Researcher: The target is phosphoribosylformylglycinamidine cyclo-ligase from the Terrabacteria group: MSRYEEAGVNIEAGYELVNRIKEAVNSTHRQGMMTGIGSFGGMFDLGELKFRHPILISGTDGVGTKLLIAQQMNRHYTIGIDVVAMCVNDVLAQGAEPLYFLDYIATGHNDPAKMAQIVEGVATGCQQANAALVGGETAEMPDMYSEDEYDLAGTVTGVVEKDALLTSANPEAGDILVGLPSSGLHSNGFSLVRQILFKDHQIQLNDQPEILGGETVGTTLLTPTKIYVQAVLPLLKDHLKPYYRWRSPRKCSTNDW

The starting nanobody, numbered sequentially along its chain: ELQLVESGGGLVQAGGSLTVSCAASGDISSLLFMGWSRQAPGKERELVAEIWLLGSTNYADTVKGRFTISRDNAKNTLYLQMNSLKPEDTAMYYCAAIPLDSYVFKEHWGQGTQVTVSG

Here is the predicted structure of the unmutated complex.
Amino acid sequence: MSRYEEAGVNIEAGYELVNRIKEAVNSTHRQGMMTGIGSFGGMFDLGELKFRHPILISGTDGVGTKLLIAQQMNRHYTIGIDVVAMCVNDVLAQGAEPLYFLDYIATGHNDPAKMAQIVEGVATGCQQANAALVGGETAEMPDMYSEDEYDLAGTVTGVVEKDALLTSANPEAGDILVGLPSSGLHSNGFSLVRQILFKDHQIQLNDQPEILGGETVGTTLLTPTKIYVQAVLPLLKDHLKPYYRWRSPRKCSTNDW
Amino acid sequence: ELQLVESGGGLVQAGGSLTVSCAASGDISSLLFMGWSRQAPGKERELVAEIWLLGSTNYADTVKGRFTISRDNAKNTLYLQMNSLKPEDTAMYYCAAIPLDSYVFKEHWGQGTQVTVSG
Repeated sequence: MSRYEEAGVNIEAGYELVNRIKEAVNSTHRQGMMTGIGSFGGMFDLGELKFRHPILISGTDGVGTKLLIAQQMNRHYTIGIDVVAMCVNDVLAQGAEPLYFLDYIATGHNDPAKMAQIVEGVATGCQQANAALVGGETAEMPDMYSEDEYDLAGTVTGVVEKDALLTSANPEAGDILVGLPSSGLHSNGFSLVRQILFKDHQIQLNDQPEILGGETVGTTLLTPTKIYVQAVLPLLKDHLKPYYRWRSPRKCSTNDW
Repeated sequence: ELQLVESGGGLVQAGGSLTVSCAASGDISSLLFMGWSRQAPGKERELVAEIWLLGSTNYADTVKGRFTISRDNAKNTLYLQMNSLKPEDTAMYYCAAIPLDSYVFKEHWGQGTQVTVSG
């Protein structure tokens, strides 16, 4: 075997990974998505949607220290869904339809296979939110991150008609309260979760405690944050004025745990 | 309920190859995750290979370069091609899947198929 092959360089595999990222981005196509080579910042044609008085609502968020679990397990797909959920659920709570998403990855080493997994996860979240993945940035910073470390954040922009904005003043006595379940811990509070499980109780990711019904701790912790767009958006379009509030599982203080 | 049935296990000589299959009772094109895990006697179950909804794959270091995961959505079947087999690869091989149902994030498992590598 040549030194070229032993060094693990496969030019054909590198092209396949680039193509997978392009396919993932294209899988998020929706009305308003524009195509452009070399576009910085992404473009979206709001005029195709024919709003009367559009209000744009943007949200920026990251996954947080849940990423450390993904890095330790070498599983990077579901945190891509998490970053989309953290962004889109916030704008949805104000009555906005998500339109487009941009991701940002900072890493010590730009490993194409890992980046493809992250971006495919982001694209999956965008499909669930009917948001176009219109761009993003991967910044390689070896002086700031170790080789296996990365941070992941995103920005969503959504739209709502001015007269359809949801505010805390909308609810009235006699309204019906409807709850939607969470998928688990979502993506908040993982610094405390990690402290309790791994440092205080020395639980391992491969442990299968009975209370988890046979699932490993690691798989349970990586459960993607629920994206509520498909459940809630039809209610907004039917001119029902629901007061929508989403939240990650309740954070616990060390004094109250 | 999603059912997974593994097949294709058997006895193989060291250095040989074997393909194991996992037939699903439902449409695999909408599953978030499918994967192969293995368990040798007295050992914990370990993830060997995985494939995600949009096609990303990952492999355990011990099998990387020797094993290939793939799926045939038309046949609702997951495959694991195992090349350059070693005695250490001897284990019960299990298929697992996770539906894209965002209200339930639970692995579904098959019954397993035995792979034995002699020599």

Modeller: Every structure and outcome here is a computed prediction, not a lab measurement.

Researcher: How should the nanobody's S56L variant, in CDR2, rank against the start in predicted binding?

Modeller: Far below it. S56 rests against target Y77 and Q117 and hydrogen-bonds to E120 through both side chain and backbone. With leucine, no reliable binding pose emerges, plausibly because the site needs a small, polar side chain. The start remains the current lead.

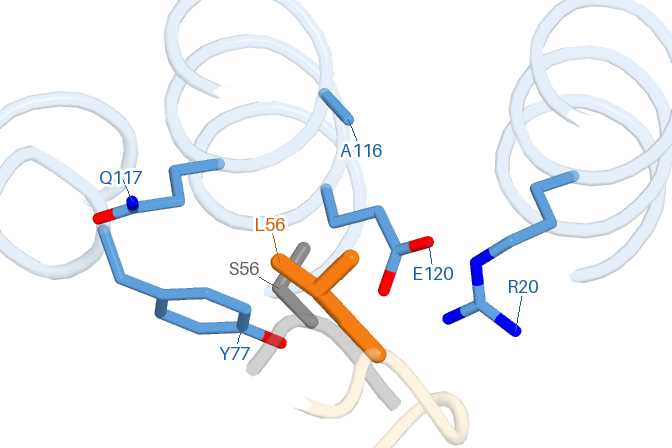
S56L beside target Y77, Q117 and E120, with the old side chain gray, the new one orange and target residues blue. Each close-up shows one of several predicted models, with close polar atoms joined by dashes; some don't hold up in repeat predictions, and the text doesn't count them.

Researcher: What is the expected affinity change for F105L, in CDR3?

Modeller: An increase, making this the current lead. Phenylalanine lies against target T223 and P224. Leucine keeps both, reaches T219 and L222, and adds a backbone hydrogen bond to T223, so the branched shape may fit better. Meanwhile, binder E50 trades its salt bridge with target R75 for a hydrogen bond to Q117, and binder W52 exchanges target T78 for R75 and Q117.

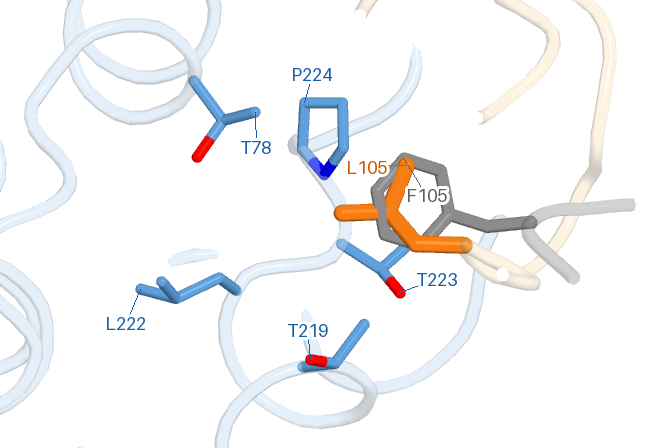
F105L with target T219, L222, T223 and P224.

Researcher: True or false: V104L, next door in CDR3, strengthens predicted binding.

Modeller: False; it gets weaker, so valine stays. V104 only grazes target T220 and T223. Leucine sits more fully against T220, but binder L105 loses its backbone hydrogen bond to target T223, and binder Y103 leaves target P181. The longer side chain seems to unsettle its neighbours.

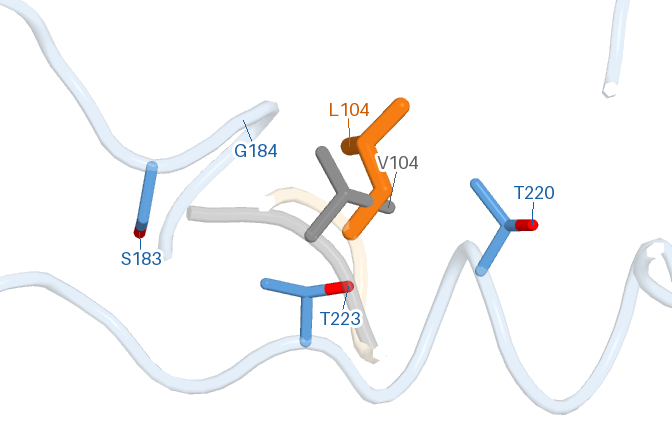
V104L with target S183, G184, T220 and T223.

Researcher: Consider L105S. Does it raise, lower or preserve modelled binding?

Modeller: It lowers it sharply, and leucine is kept. Serine holds none of leucine's contacts with target T219, L222, T223 and P224, even the backbone hydrogen bond. Nonpolar bulk probably anchors this part of CDR3.

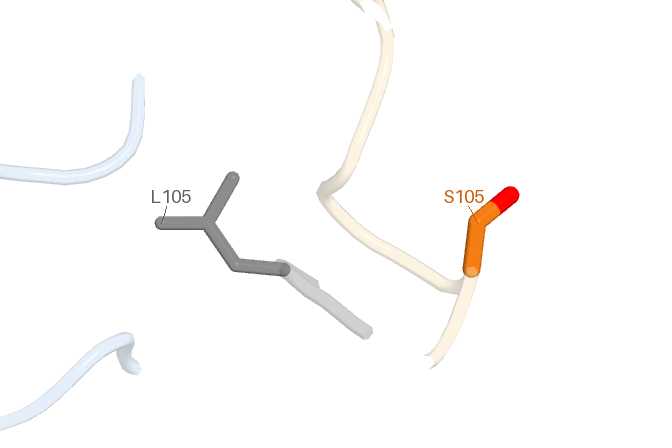
L105S, with the old binder laid onto the new pose and no target residue near enough to draw.

Researcher: Claim: the CDR2 variant W52A and the current lead are predicted to bind about equally. True or false?

Modeller: False; the variant fares far worse and is dropped. Tryptophan spans target R75, Y77 and Q117, while the alanine variant cannot be placed with confidence. A methyl group presumably cannot replace that broad ring surface.

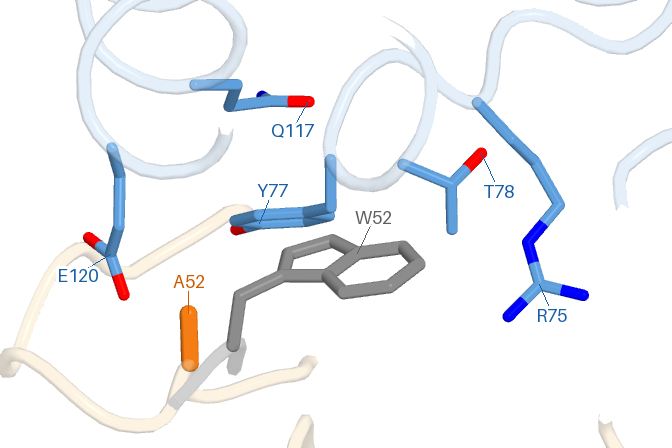
W52A with target R75, Y77 and Q117.

Researcher: In which direction does E107L, in CDR3, push predicted binding?

Modeller: Steeply downward, so the current lead stands. E107 forms a salt bridge with target R75 and a backbone hydrogen bond to target E215, though it also sits near E215's like charge. Leucine removes the charge but yields no dependable pose. A purely nonpolar side chain may suit these charged surroundings poorly.

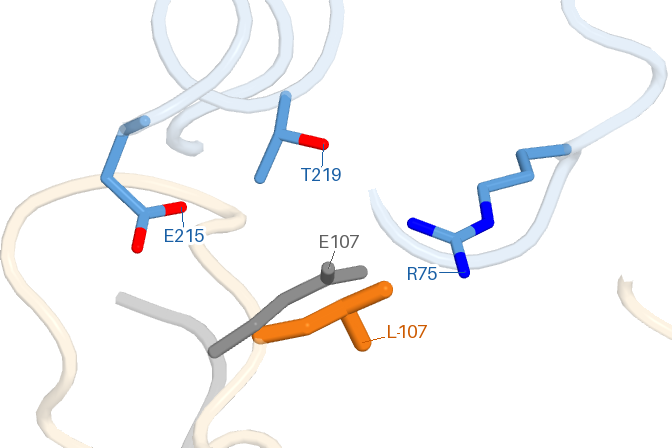
E107L laid onto the earlier design's pose, with target R75, E215 and T219.

Researcher: Where should Y103F, also in CDR3, rank against the current lead?

Modeller: About level in predicted binding, so tyrosine stays. Y103 touches target P181, and phenylalanine extends that to S182 and S183. The hydroxyl appears dispensable, and the added contacts bring no clear benefit.

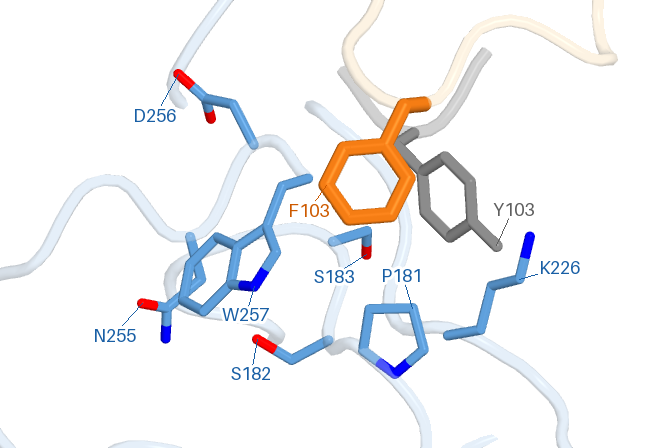
Y103F with target P181, S182, S183 and K226.

Researcher: What affinity change is expected for E107A?

Modeller: A large decrease, and the edit is set aside. Alanine loses the salt bridge to target R75 and the backbone hydrogen bond to E215, which it merely brushes. Binder F33 and W52 also come off target R75, although binder E50 regains its salt bridge there. Like leucine, alanine offers no polar group, which may be their shared problem.

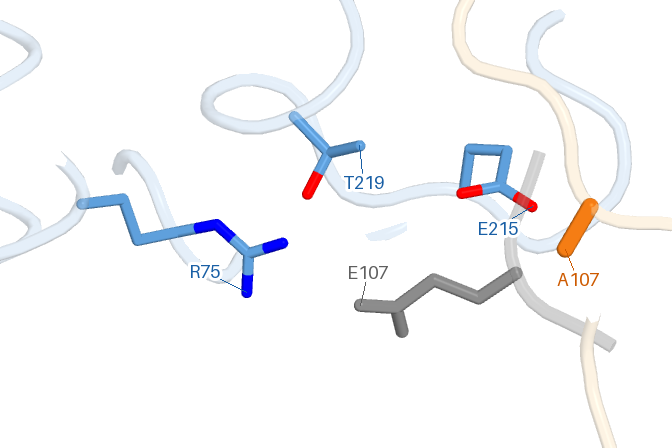
E107A with target R75, E215 and T219.

Researcher: True or false: E107T strengthens modelled binding.

Modeller: True, it improves, and E107T joins F105L in the current lead. Threonine gives up the salt bridge to target R75, but keeps the backbone hydrogen bond to target E215 and adds one from its side chain. The likely gain is that a neutral hydroxyl now partners the carboxylate that glutamate repels.

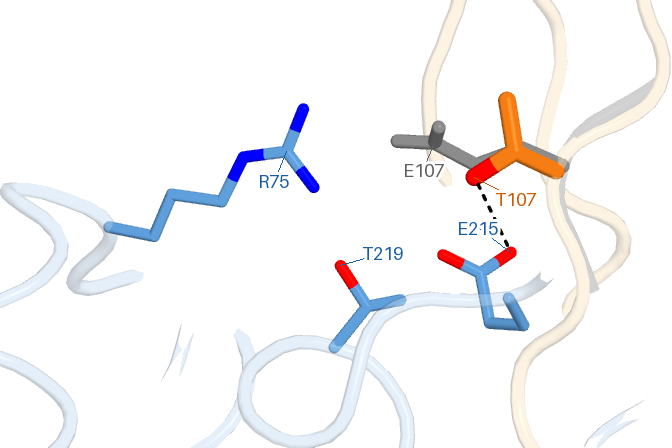
E107T with target R75, E215 and T219.

Researcher: Consider L54R, in CDR2. Does it raise, lower or preserve predicted binding?

Modeller: It lowers it, so leucine remains. L54 nestles against target E120 and A123, with a backbone hydrogen bond to Y77. Arginine keeps that packing, adds target A24, and hydrogen-bonds to S27, T124 and Q127. However, the bond to Y77 goes, along with binder L53's contact there and binder G55's backbone bond to target E120. Reaching new partners may pull the loop from its seat.

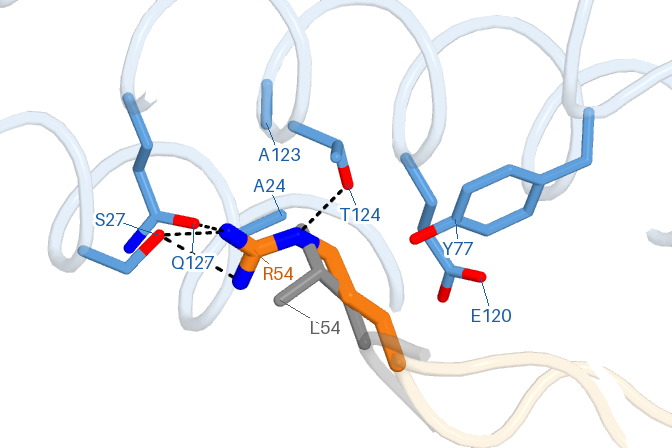
L54R with target A24, S27, Y77, E120, A123, T124 and Q127.

Researcher: Claim: V104A leaves computed binding about equal to the current lead's. True or false?

Modeller: False; it is much weaker, and the edit is not kept. Valine leans on target T220 in the current lead, whereas alanine finds no lasting contact. Farther away, binder F33 and W52 lose target R75, and binder E50 switches from target Q117 to R75. Alanine may be too small or too flexible to hold CDR3 in place.

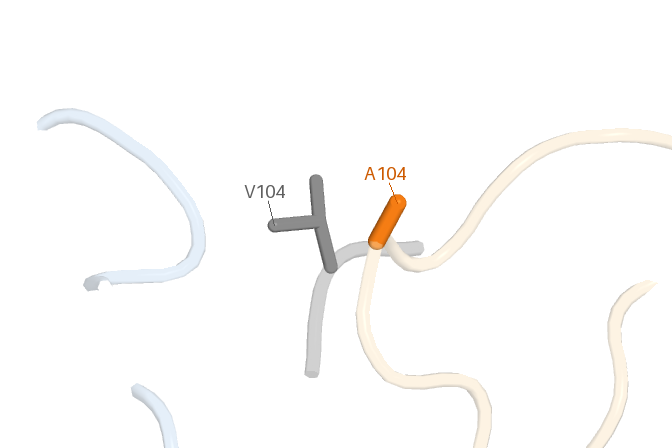
V104A, with the old binder overlaid on the new pose and no target residue within drawing range.

Researcher: Which way does L54N push predicted binding?

Modeller: Far downward, leaving the current lead unchanged. Where leucine engages target Y77, E120 and A123, the asparagine variant has no trustworthy pose from which to read contacts. Together with the arginine trial, this suggests a preference for a nonpolar side chain against the target helix.

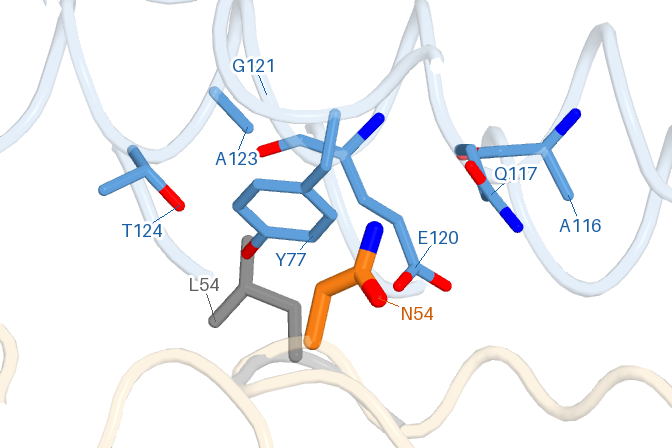
L54N laid onto the earlier design's pose, with target Y77, E120, A123 and T124.

Researcher: How should V104P rank against the current lead in modelled binding?

Modeller: Above it, so proline is carried forward. Packing at this position moves from target T220 to T223. Binder Y103 gains target S183, while binder L105 lets go of target L222. These exchanges alone do not explain the gain. Proline is close to valine in size and restricts the backbone, so it may steady a useful loop shape.

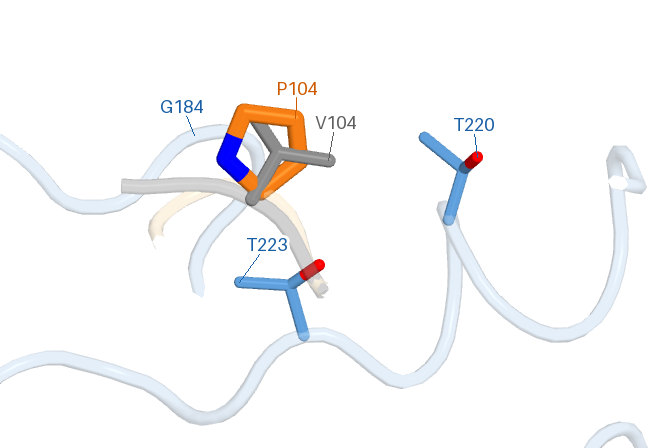
V104P with target G184, T220 and T223.

Researcher: What is the expected affinity change for S56R, in CDR2?

Modeller: A large decrease, so serine is retained. S56 fits against target A116 and Q117 and hydrogen-bonds to E120. Arginine touches E120 without those bonds, bonds instead to the backbone of target A113, and brings its positive charge near target R20. Binder E50 and W52 both lose target Q117. As with leucine, excess size is a likely cause, here perhaps compounded by repulsion.

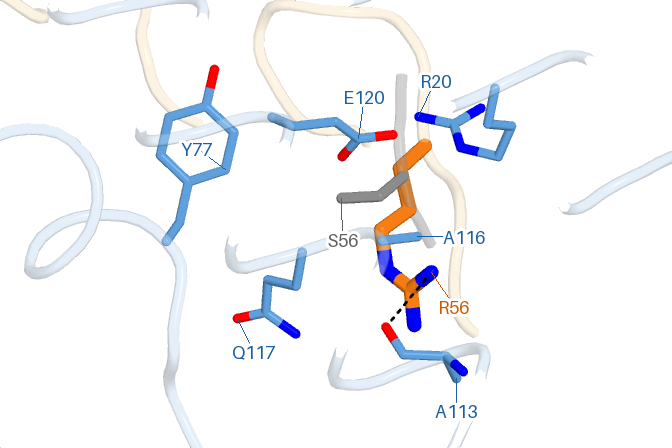
S56R with target R20, A113, A116, Q117 and E120.

Researcher: Which design ranks highest overall?

Modeller: The one carrying V104P, F105L and E107T, which has a confidently modelled interface and is predicted to bind far better than the start.

Its sequence is: ELQLVESGGGLVQAGGSLTVSCAASGDISSLLFMGWSRQAPGKERELVAEIWLLGSTNYADTVKGRFTISRDNAKNTLYLQMNSLKPEDTAMYYCAAIPLDSYPLKTHWGQGTQVTVSG

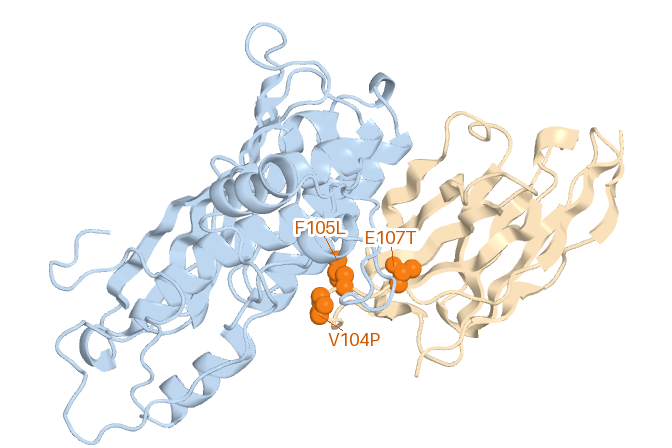
The whole final complex, with the target pale blue, the binder pale orange and the side chains changed by V104P, F105L and E107T as orange spheres.

Researcher: What does this target want from a binder?

Modeller: The predictions favor a hold on two patches. CDR2 covers the one around target R75, Y77, Q117 and E120, helped by binder L32 and F33 from CDR1. Here the preferred binder side chains are a broad aromatic at 52, a nonpolar leucine at 54, and a small serine at 56 that hydrogen-bonds to target E120. Backbone hydrogen bonds from binder residues 54 to 56 complete the fit.

CDR3 covers the patch around target E215, T219, T223 and P224. There the predictions favor a compact, rigid proline at binder position 104, a branched nonpolar leucine at 105, and a neutral, hydrogen-bonding threonine at 107. Tyrosine and phenylalanine serve about equally at 103.

They disfavor trimming 52 or 104 to alanine, lengthening 104 to leucine, putting serine at 105, and placing bulk at 56, polar residues at 54 or nonpolar ones at 107. New side-chain contacts also appear to be a poor trade when they cost the loops their backbone hydrogen bonds to the target.